# Tuning a minibinder against ribosomal protein uS19

The target was uS19, a protein of the small ribosomal subunit, from a Candidatus Woesearchaeota archaeon. Its binding site spanned helices and loops, combining a hydrophobic patch with exposed backbone and polar and charged side chains.

Target sequence: MAKILRWYGKTDEEIKALPFKEFLNFVPSRARRTLQREMTQQQKRLMQKLSTDDRDLKTRSSNVIIVPSMLGKTIKIYNGKEYFPVEINSEMLGHYLGEFVITRKMVTHGSAGLGATKSSRAVSAK

Starting binder, 68 residues: SAWELVYDLFRLLGRLRRMVKSGGASPEEIREVIRELIEVMRELMRRGRKYRKIVRTATKKVFKILRQ

Folding the sequences together gives this model.
Amino acid sequence: MAKILRWYGKTDEEIKALPFKEFLNFVPSRARRTLQREMTQQQKRLMQKLSTDDRDLKTRSSNVIIVPSMLGKTIKIYNGKEYFPVEINSEMLGHYLGEFVITRKMVTHGSAGLGATKSSRAVSAK
Amino acid sequence: SAWELVYDLFRLLGRLRRMVKSGGASPEEIREVIRELIEVMRELMRRGRKYRKIVRTATKKVFKILRQ
């Protein structure tokens, strides 16, 4: 079976085509409110780097919201000690970048090392 | 809001890149996307000097895409 991530039934190409107002309909309410207000300085800085050839996509702000232009890119986020790389996929859209520092580490162990996880049908306590 | 303009700027740049890469888009469709890009860029410029760098970079990307 192909493992194609779909966000609300949409492929990555469909997601990248979403107008801003339609994207807002699919993001969590906290992020939606942020997206309707002024962009933070840190968000602006990251968006500027996305528009250049700069391959060093870093931020210190965990409050950066993940938008479709970031899909497929690796963004390094400072966790208070070091920069951790986070590869952006469609499941992260509309969430804050900081949510994935620990989840990235856990997902890598689960997805990279174990292969097919059958826990989705494990109504028993696996 | 400036969020909407910056978001749409990247969306339209991506659309332009895909249209040019695929080769299936008509010149009129490409012109339409470019007109939308110019409109967004013009509006960002009206918002203040803090968006001029993003607009300048986006303009360079438009020309780079069209040369492919």
């Amino acid at each position: 079976m192909a493992k194609i991530l779909r966000w609300y039934g949409k492929t990555d190409e469909e997601i990248k085509a979403l107008p801003f107002k339609e994207f807002l309909n699919f993001v969590p309410s906290r992020a939606r409110r942020t997206l309707q207000r002024e962009m933070t300085q840190q968000q602006k800085r990251l968006m500027q780097k996305l528009s250049t050839d700069d391959r060093d996509l870093k931020t210190r702000s965990s409050n950066v919201i993940i938008v479709p232009s970031m899909l497929g890119k690796t963004i390094k986020i400072y966790n208070g000690k070091e920069y951790f790389p986070v590869e952006i996929n469609s499941e992260m859209l509309g969430h804050y970048l900081g949510e994935f520092v620990i989840t990235r580490k856990m997902v890598t162990h689960g997805s990279a090392g174990l292969g097919a996880t059958k826990s989705s049908r494990a109504v028993s306590a696996k | 809001s400036a969020w909407e303009l910056v978001y749409d700027l990247f969306r339209l740049l991506g659309r332009l890149r895909r249209m040019v890469k695929s080769g299936g888009a008509s010149p009129e469709e490409i012109r339409e996307v470019i007109r939308e890009l110019i409109e967004v860029m013009r509006e960002l410029m009206r918002r203040g000097r803090k968006y001029r760098k993003i607009v300048r970079t986006a303009t360079k990307k438009v020309f780079k895409i069209l040369r492919q």

All structures and binding effects described here were computed rather than measured.

In the starting model, the binder's first helix laid Trp3, Val6, Tyr7 and Phe10 against target residues including Phe20, Met39, Met47 and Val67. Its third helix ran past target Gln48, Ser51 and Asp53. A script chose the substitutions, and each variant was built on and compared with the template, meaning the best design so far.

## E43R/T57S/K64R

Binder Glu43, on helix 2, had no lasting contact with the target. On helix 3, Thr57 hydrogen-bonded to target Gln48 and rested on Ser51, while binder Lys64 formed a salt bridge with target Asp53. With E43R/T57S/K64R, the design was predicted to bind better than the start, and it became the template.

Ser57 kept the hydrogen bond, Arg64 kept the salt bridge, and binder Trp3 gained target Ile65. These small shifts did not reveal which substitution helped.

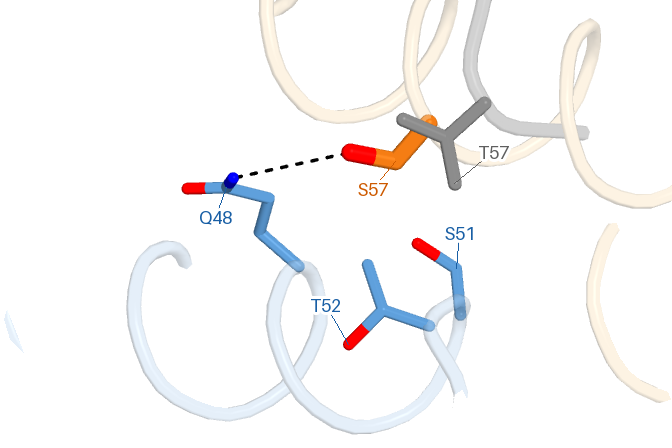
T57S beside target Gln48, Ser51 and Thr52, with the old side chain in gray, the new one in orange and target residues in blue. Each close-up shows one of several predicted models, with close polar atoms joined by dashes; the discussion ignores those that don't recur across predictions.

## I54H

Binder Ile54, on helix 3, lay against target Lys44 and Gln48. Modelled binding went down with I54H.

Histidine kept both neighbors and added hydrogen bonding to Gln48. A polar ring must shed water to enter an interface, and the new bonds may not have repaid that cost.

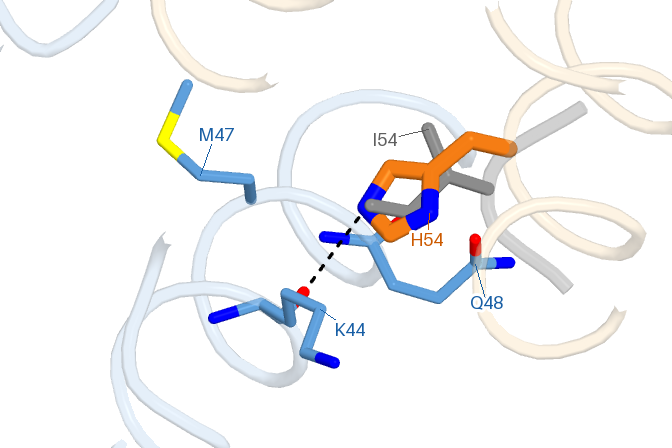
I54H beside target Lys44, Met47 and Gln48.

## Y7Q/D8N/K53Y

Binder Tyr7 hydrogen-bonded to the backbone of target Leu18 and nestled among Pro19, Phe20, Phe23 and Pro68. Binder Asp8 grazed target Phe20, and binder Lys53, on helix 3, leaned on target Gln48. The prediction was that Y7Q/D8N/K53Y greatly weakened binding.

No reliable bound arrangement emerged. Losing the aromatic ring was a plausible cause, though the other substitutions could also have contributed.

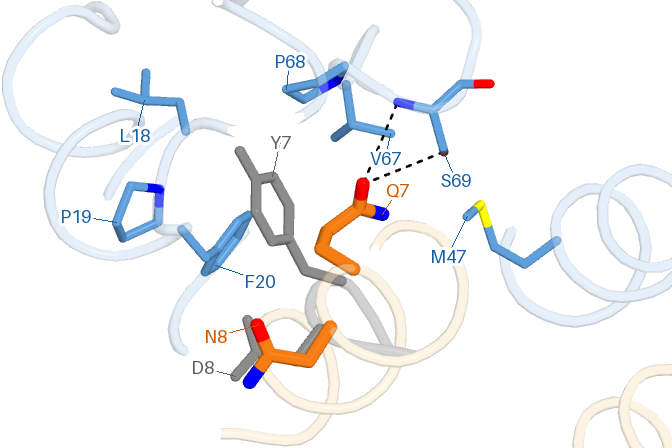
Y7Q/D8N with target Leu18, Pro19, Phe20 and Pro68.

## W3Y

Binder Trp3 covered target Phe20, Leu35, Met39, Gln43, Ile65 and Val67. The W3Y variant was predicted to be on par with the template and was not kept.

Tyrosine gave up target Ile65 and Val67 but reached Thr34, Arg37 and Glu38, apparently an even trade.

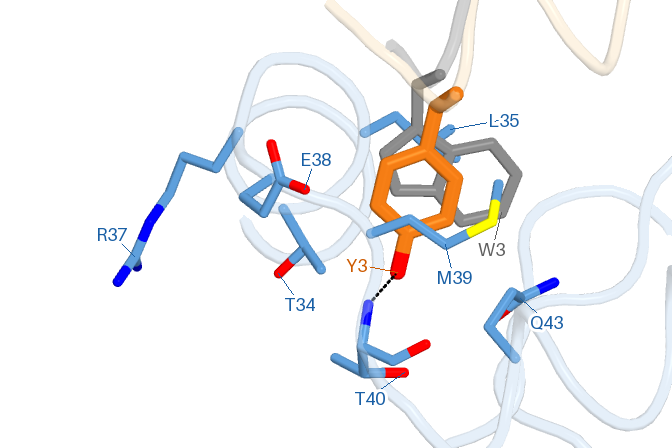
W3Y with target Thr34, Leu35, Arg37, Glu38 and Met39.

## R17K

Binder Arg17, on helix 1, made no persistent target contact. Computed binding rose with R17K, which was carried forward.

Lys17 carried the same charge and likewise found no steady partner, so the contacts left this gain unexplained.

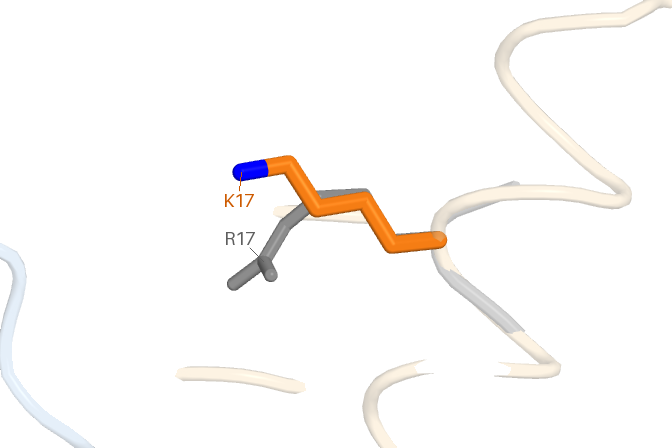
R17K, with no target residue near enough to draw.

## W3S/K21R/I54L

Binder Trp3 sat on the hydrophobic patch, Lys21 on helix 1 had no steady partner, and Ile54 touched target Lys44 and Gln48. W3S/K21R/I54L was expected to leave binding about unchanged, and the template stayed.

Ser3 hydrogen-bonded to the backbone of target Leu35 and Met39. Arg21 brushed target Asp53, Leu54 kept only target Gln48, and binder Arg64 lost its salt bridge. The new hydrogen bonds may have offset the lost contacts.

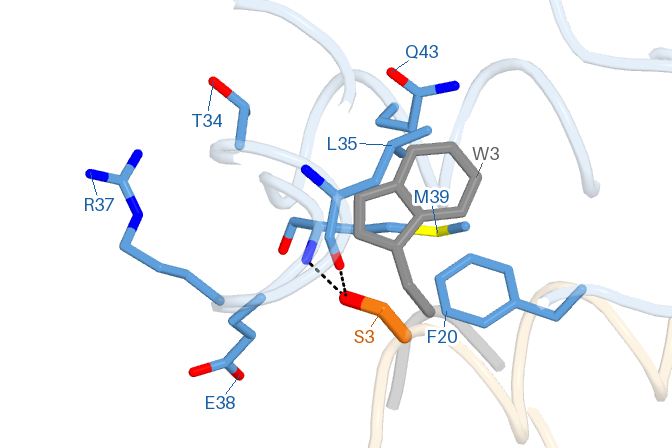
W3S with target Phe20, Leu35, Met39 and Gln43.

## S1A/Y7W/R11M

Binder Ser1, at the chain's tip, skimmed target Phe20, Leu35 and Gln36. Tyr7 occupied its niche by target Leu18, and Arg11, a helical turn along, lay on target Ala17 and Pro19. S1A/Y7W/R11M gave a predicted poorer binder than the template.

Trp7 preserved the backbone hydrogen bond and most of the packing, but Ala1 lost touch with the target and Met11 kept only target Ala17. Binder Val6 also left target Met47. The larger ring may have shifted the helix, although its effect was not isolated.

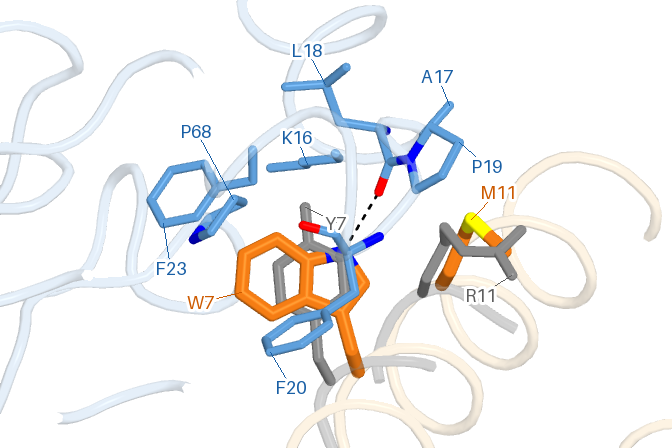
Y7W/R11M with target Ala17, Leu18, Pro19, Phe20 and Phe23.

## S1Q/F10M/K61R

Binder Ser1 made only glancing contacts, Phe10 pressed on target Met47, Leu50, Ser51 and Ser69, and binder Lys61, on helix 3, paired with target Asp53. Modelled binding stayed flat with S1Q/F10M/K61R, which was set aside.

Met10 reached the same residues as the ring, suggesting that a flexible hydrophobic chain could serve there. Gln1 and Arg61 hydrogen-bonded to the target backbone at Leu35 and Ser51, respectively, perhaps balancing the loss of the salt bridges to Asp53.

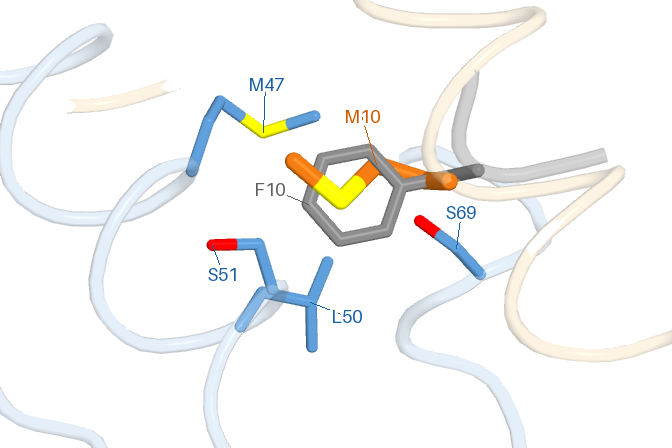
F10M with target Met47, Leu50, Ser51 and Ser69.

## Y7M/K53Y/A58H

Binder Tyr7 held the backbone of target Leu18, while Lys53 and Ala58 on the binder's third helix lightly touched target Gln48 and Ser51, respectively. The calculation suggested that Y7M/K53Y/A58H weakened binding.

Met7 retained some hydrophobic packing but lost the hydrogen bond. Tyr53 and His58 settled more closely on their target neighbors, and binder Ser57 lost its bond to target Gln48. Either missing bond could have mattered.

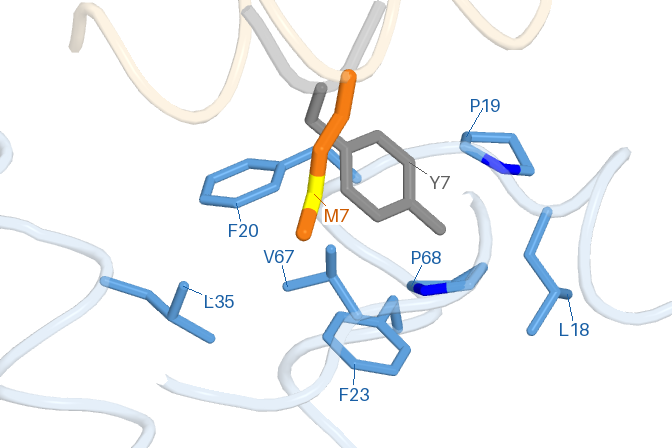
Y7M with target Leu18, Phe20, Phe23, Val67 and Pro68.

## Y7G/R11L/Y51T

Binder Tyr7 and Arg11 together covered the target stretch from Ala17 to Phe20. Binder Tyr51, on helix 3, hydrogen-bonded to target Glu38 and lay against Lys44. With Y7G/R11L/Y51T, the design was predicted to be a far poorer binder.

It could not be placed on the target with confidence. Removing aromatic side chains from both helices probably stripped away too much interface, and glycine also tends to destabilize helices.

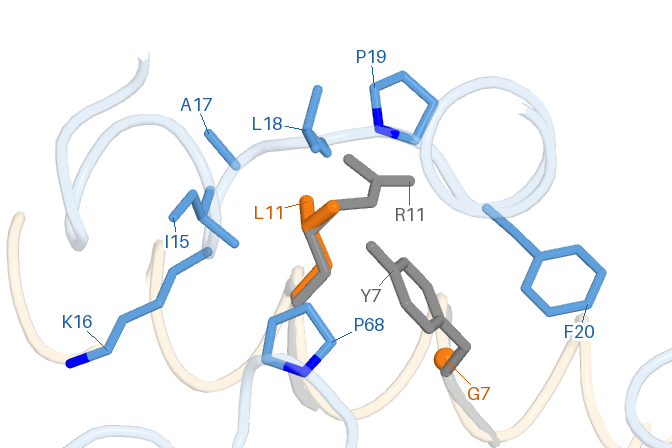
Y7G/R11L laid onto the earlier design's pose, with target Ala17, Leu18, Pro19 and Phe20.

## W3S

Binder Trp3, here replaced on its own, contacted target Phe20, Leu35, Met39, Gln43 and Val67. Computed binding held level with W3S, so the template was unchanged.

Serine again bonded to the backbone of target Leu35 and Met39, and binder Lys17 gained a salt bridge to target Asp53. A small hydroxyl side chain apparently could stand in for broad aromatic packing here.

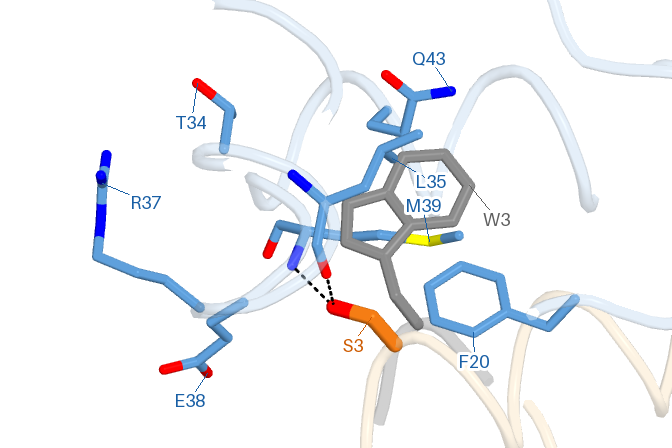
W3S with target Phe20, Leu35 and Met39.

## V6F/R18Y/K61Y

On binder helix 1, Val6 touched target Met39 and Met47, and Arg18 formed a salt bridge with target Glu13. Binder Lys61 paired with target Asp53. V6F/R18Y/K61Y was expected to weaken binding sharply.

Phe6 exchanged target Met47 for Lys44, Tyr18 had no stable partner, and Tyr61 rested on target Ser51 and Thr52. Lost charge pairing, crowding at position 6, or both may have been responsible.

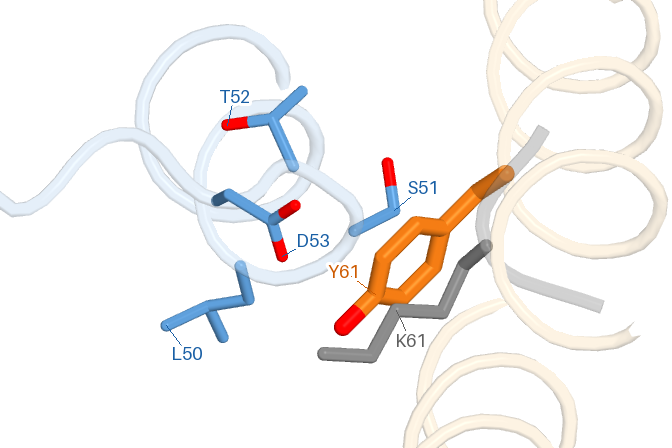
K61Y with target Leu50, Ser51, Thr52 and Asp53.

## D8V

Binder Asp8, on helix 1, made only light contact with target Phe20. D8V yielded a much poorer binder in the prediction, with no trustworthy bound structure.

So faint a contact did not explain so large a loss. Valine may have disturbed the helix beside Tyr7, or the aspartate's charge may have mattered.

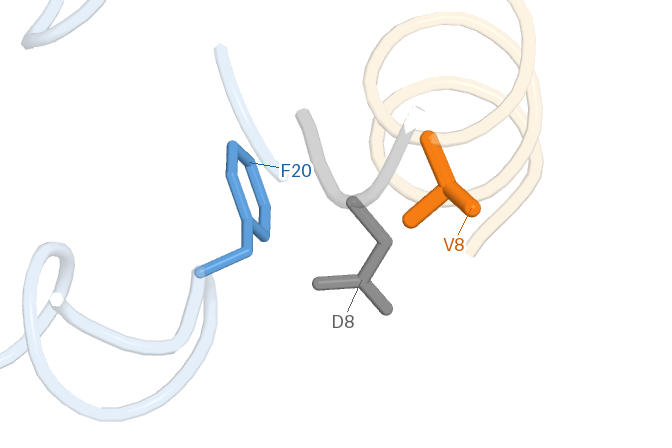
D8V beside target Phe20.

## W3L/K50W/I54M

Binder Trp3 spanned the hydrophobic patch. On helix 3, Lys50 formed a salt bridge with target Glu38, and Ile54 met target Lys44 and Gln48. Predicted binding fell with W3L/K50W/I54M.

Leu3 kept only target Leu35 and Met39. Trp50 spread over target Lys44, Arg45 and Gln48, and Met54 contacted target Met47 and Gln48. The binder lost its polar links to target Glu38, along with the salt bridge from its own Arg64, which may have outweighed the new packing.

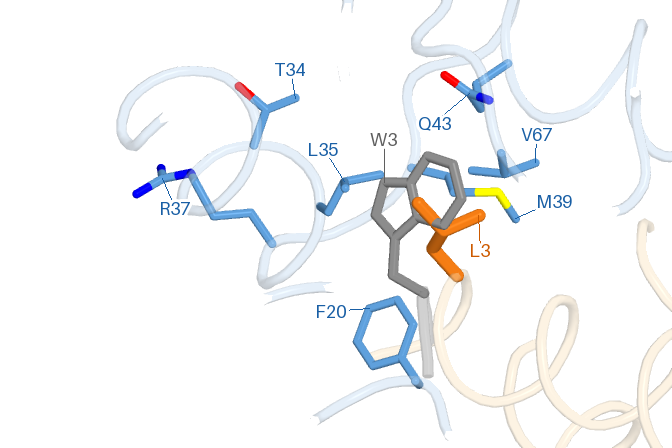
W3L with target Phe20, Leu35, Met39 and Val67.

## W3S/K53R/K61N

Binder Trp3 lay on the hydrophobic patch, binder Lys53 grazed target Gln48, and Lys61 paired with target Asp53. The prediction was that W3S/K53R/K61N strengthened binding, and this variant became the template.

Ser3 made its backbone hydrogen bonds, and binder Lys17 again reached target Asp53. Asn61 bonded to both the backbone and side chain of target Ser51, while binder Arg53 sat near the like-charged target Arg45. Since W3S alone had been neutral, the gain probably required at least one of the helix 3 substitutions, which were not tested separately.

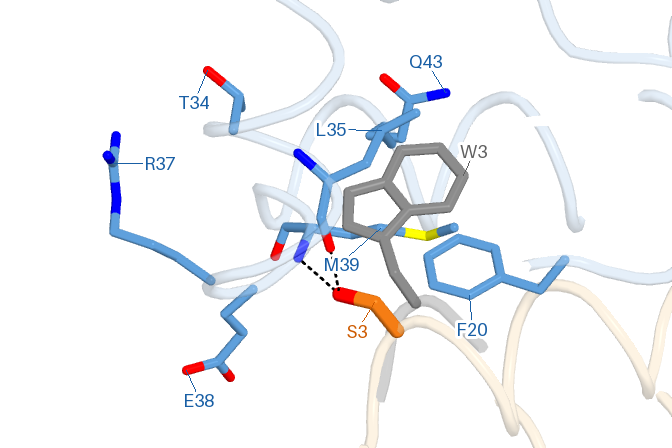
W3S with target Phe20, Leu35, Glu38 and Met39.

## K21R

Binder Lys21 had no lasting target contact. The K21R variant was modelled as binding about as well as the template and was not adopted.

Arg21 formed a salt bridge with target Asp53. Binder Lys17 already paired with that carboxylate, so another partner may have added little.

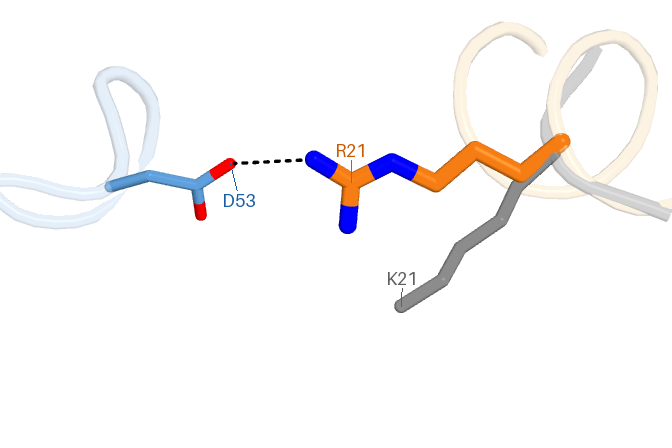
K21R beside target Asp53.

## S3E/Y7R/R11I

Binder Ser3 bonded to the target backbone at Leu35 and Met39, Tyr7 did so at target Leu18, and Arg11 touched target Ala17. Computed binding dropped steeply with S3E/Y7R/R11I.

No dependable complex was obtained. Placing charged side chains against a largely hydrophobic surface was a likely cause, though no single substitution could be blamed.

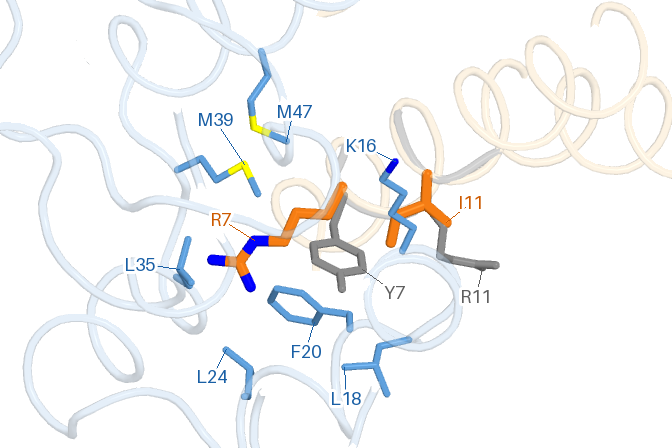
Y7R/R11I laid onto the earlier design's pose, with target Lys16, Leu18 and Phe20.

## The resulting design

The best design carried W3S/R17K/E43R/K53R/T57S/K61N/K64R. It was predicted to bind far better than the start, with a confidently modelled interface.

Final sequence: SASELVYDLFRLLGRLKRMVKSGGASPEEIREVIRELIEVMRRLMRRGRKYRRIVRSATKNVFRILRQ

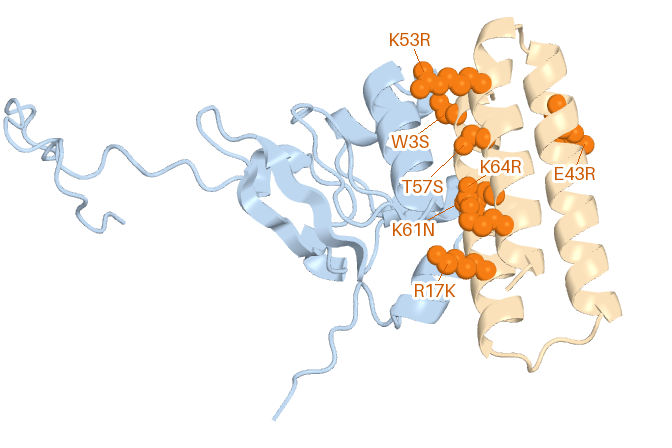
The whole final complex, with the target in pale blue, the binder in pale orange and side chains that differ from the start as orange spheres.

## What this target wants from a binder

On binder helix 1, the predictions favored tyrosine at position 7, packing near target Phe20 and Phe23 while bonding to the Leu18 backbone. Every variant replacing it fared worse, though each also carried other substitutions. They favored keeping Asp8, with hydrophobic side chains facing target Met47: valine at position 6, and phenylalanine or possibly methionine at 10. Position 3 accepted either an aromatic ring or a serine that reached the target backbone. Lysine was preferred to arginine at 17, for unclear reasons.

On helix 3, the favored design used polar contacts: binder Lys50 and Tyr51 with target Glu38, Ser57 with target Gln48, and Asn61 with target Ser51. A positive binder residue stayed paired with target Asp53 in every template.

The predictions argued directly against valine at position 8 and histidine at 54. Less directly, they disfavored putting charges on the hydrophobic patch and trading salt bridges for bulky aromatics. An extra hydrogen bond or salt bridge did not by itself guarantee better predicted binding.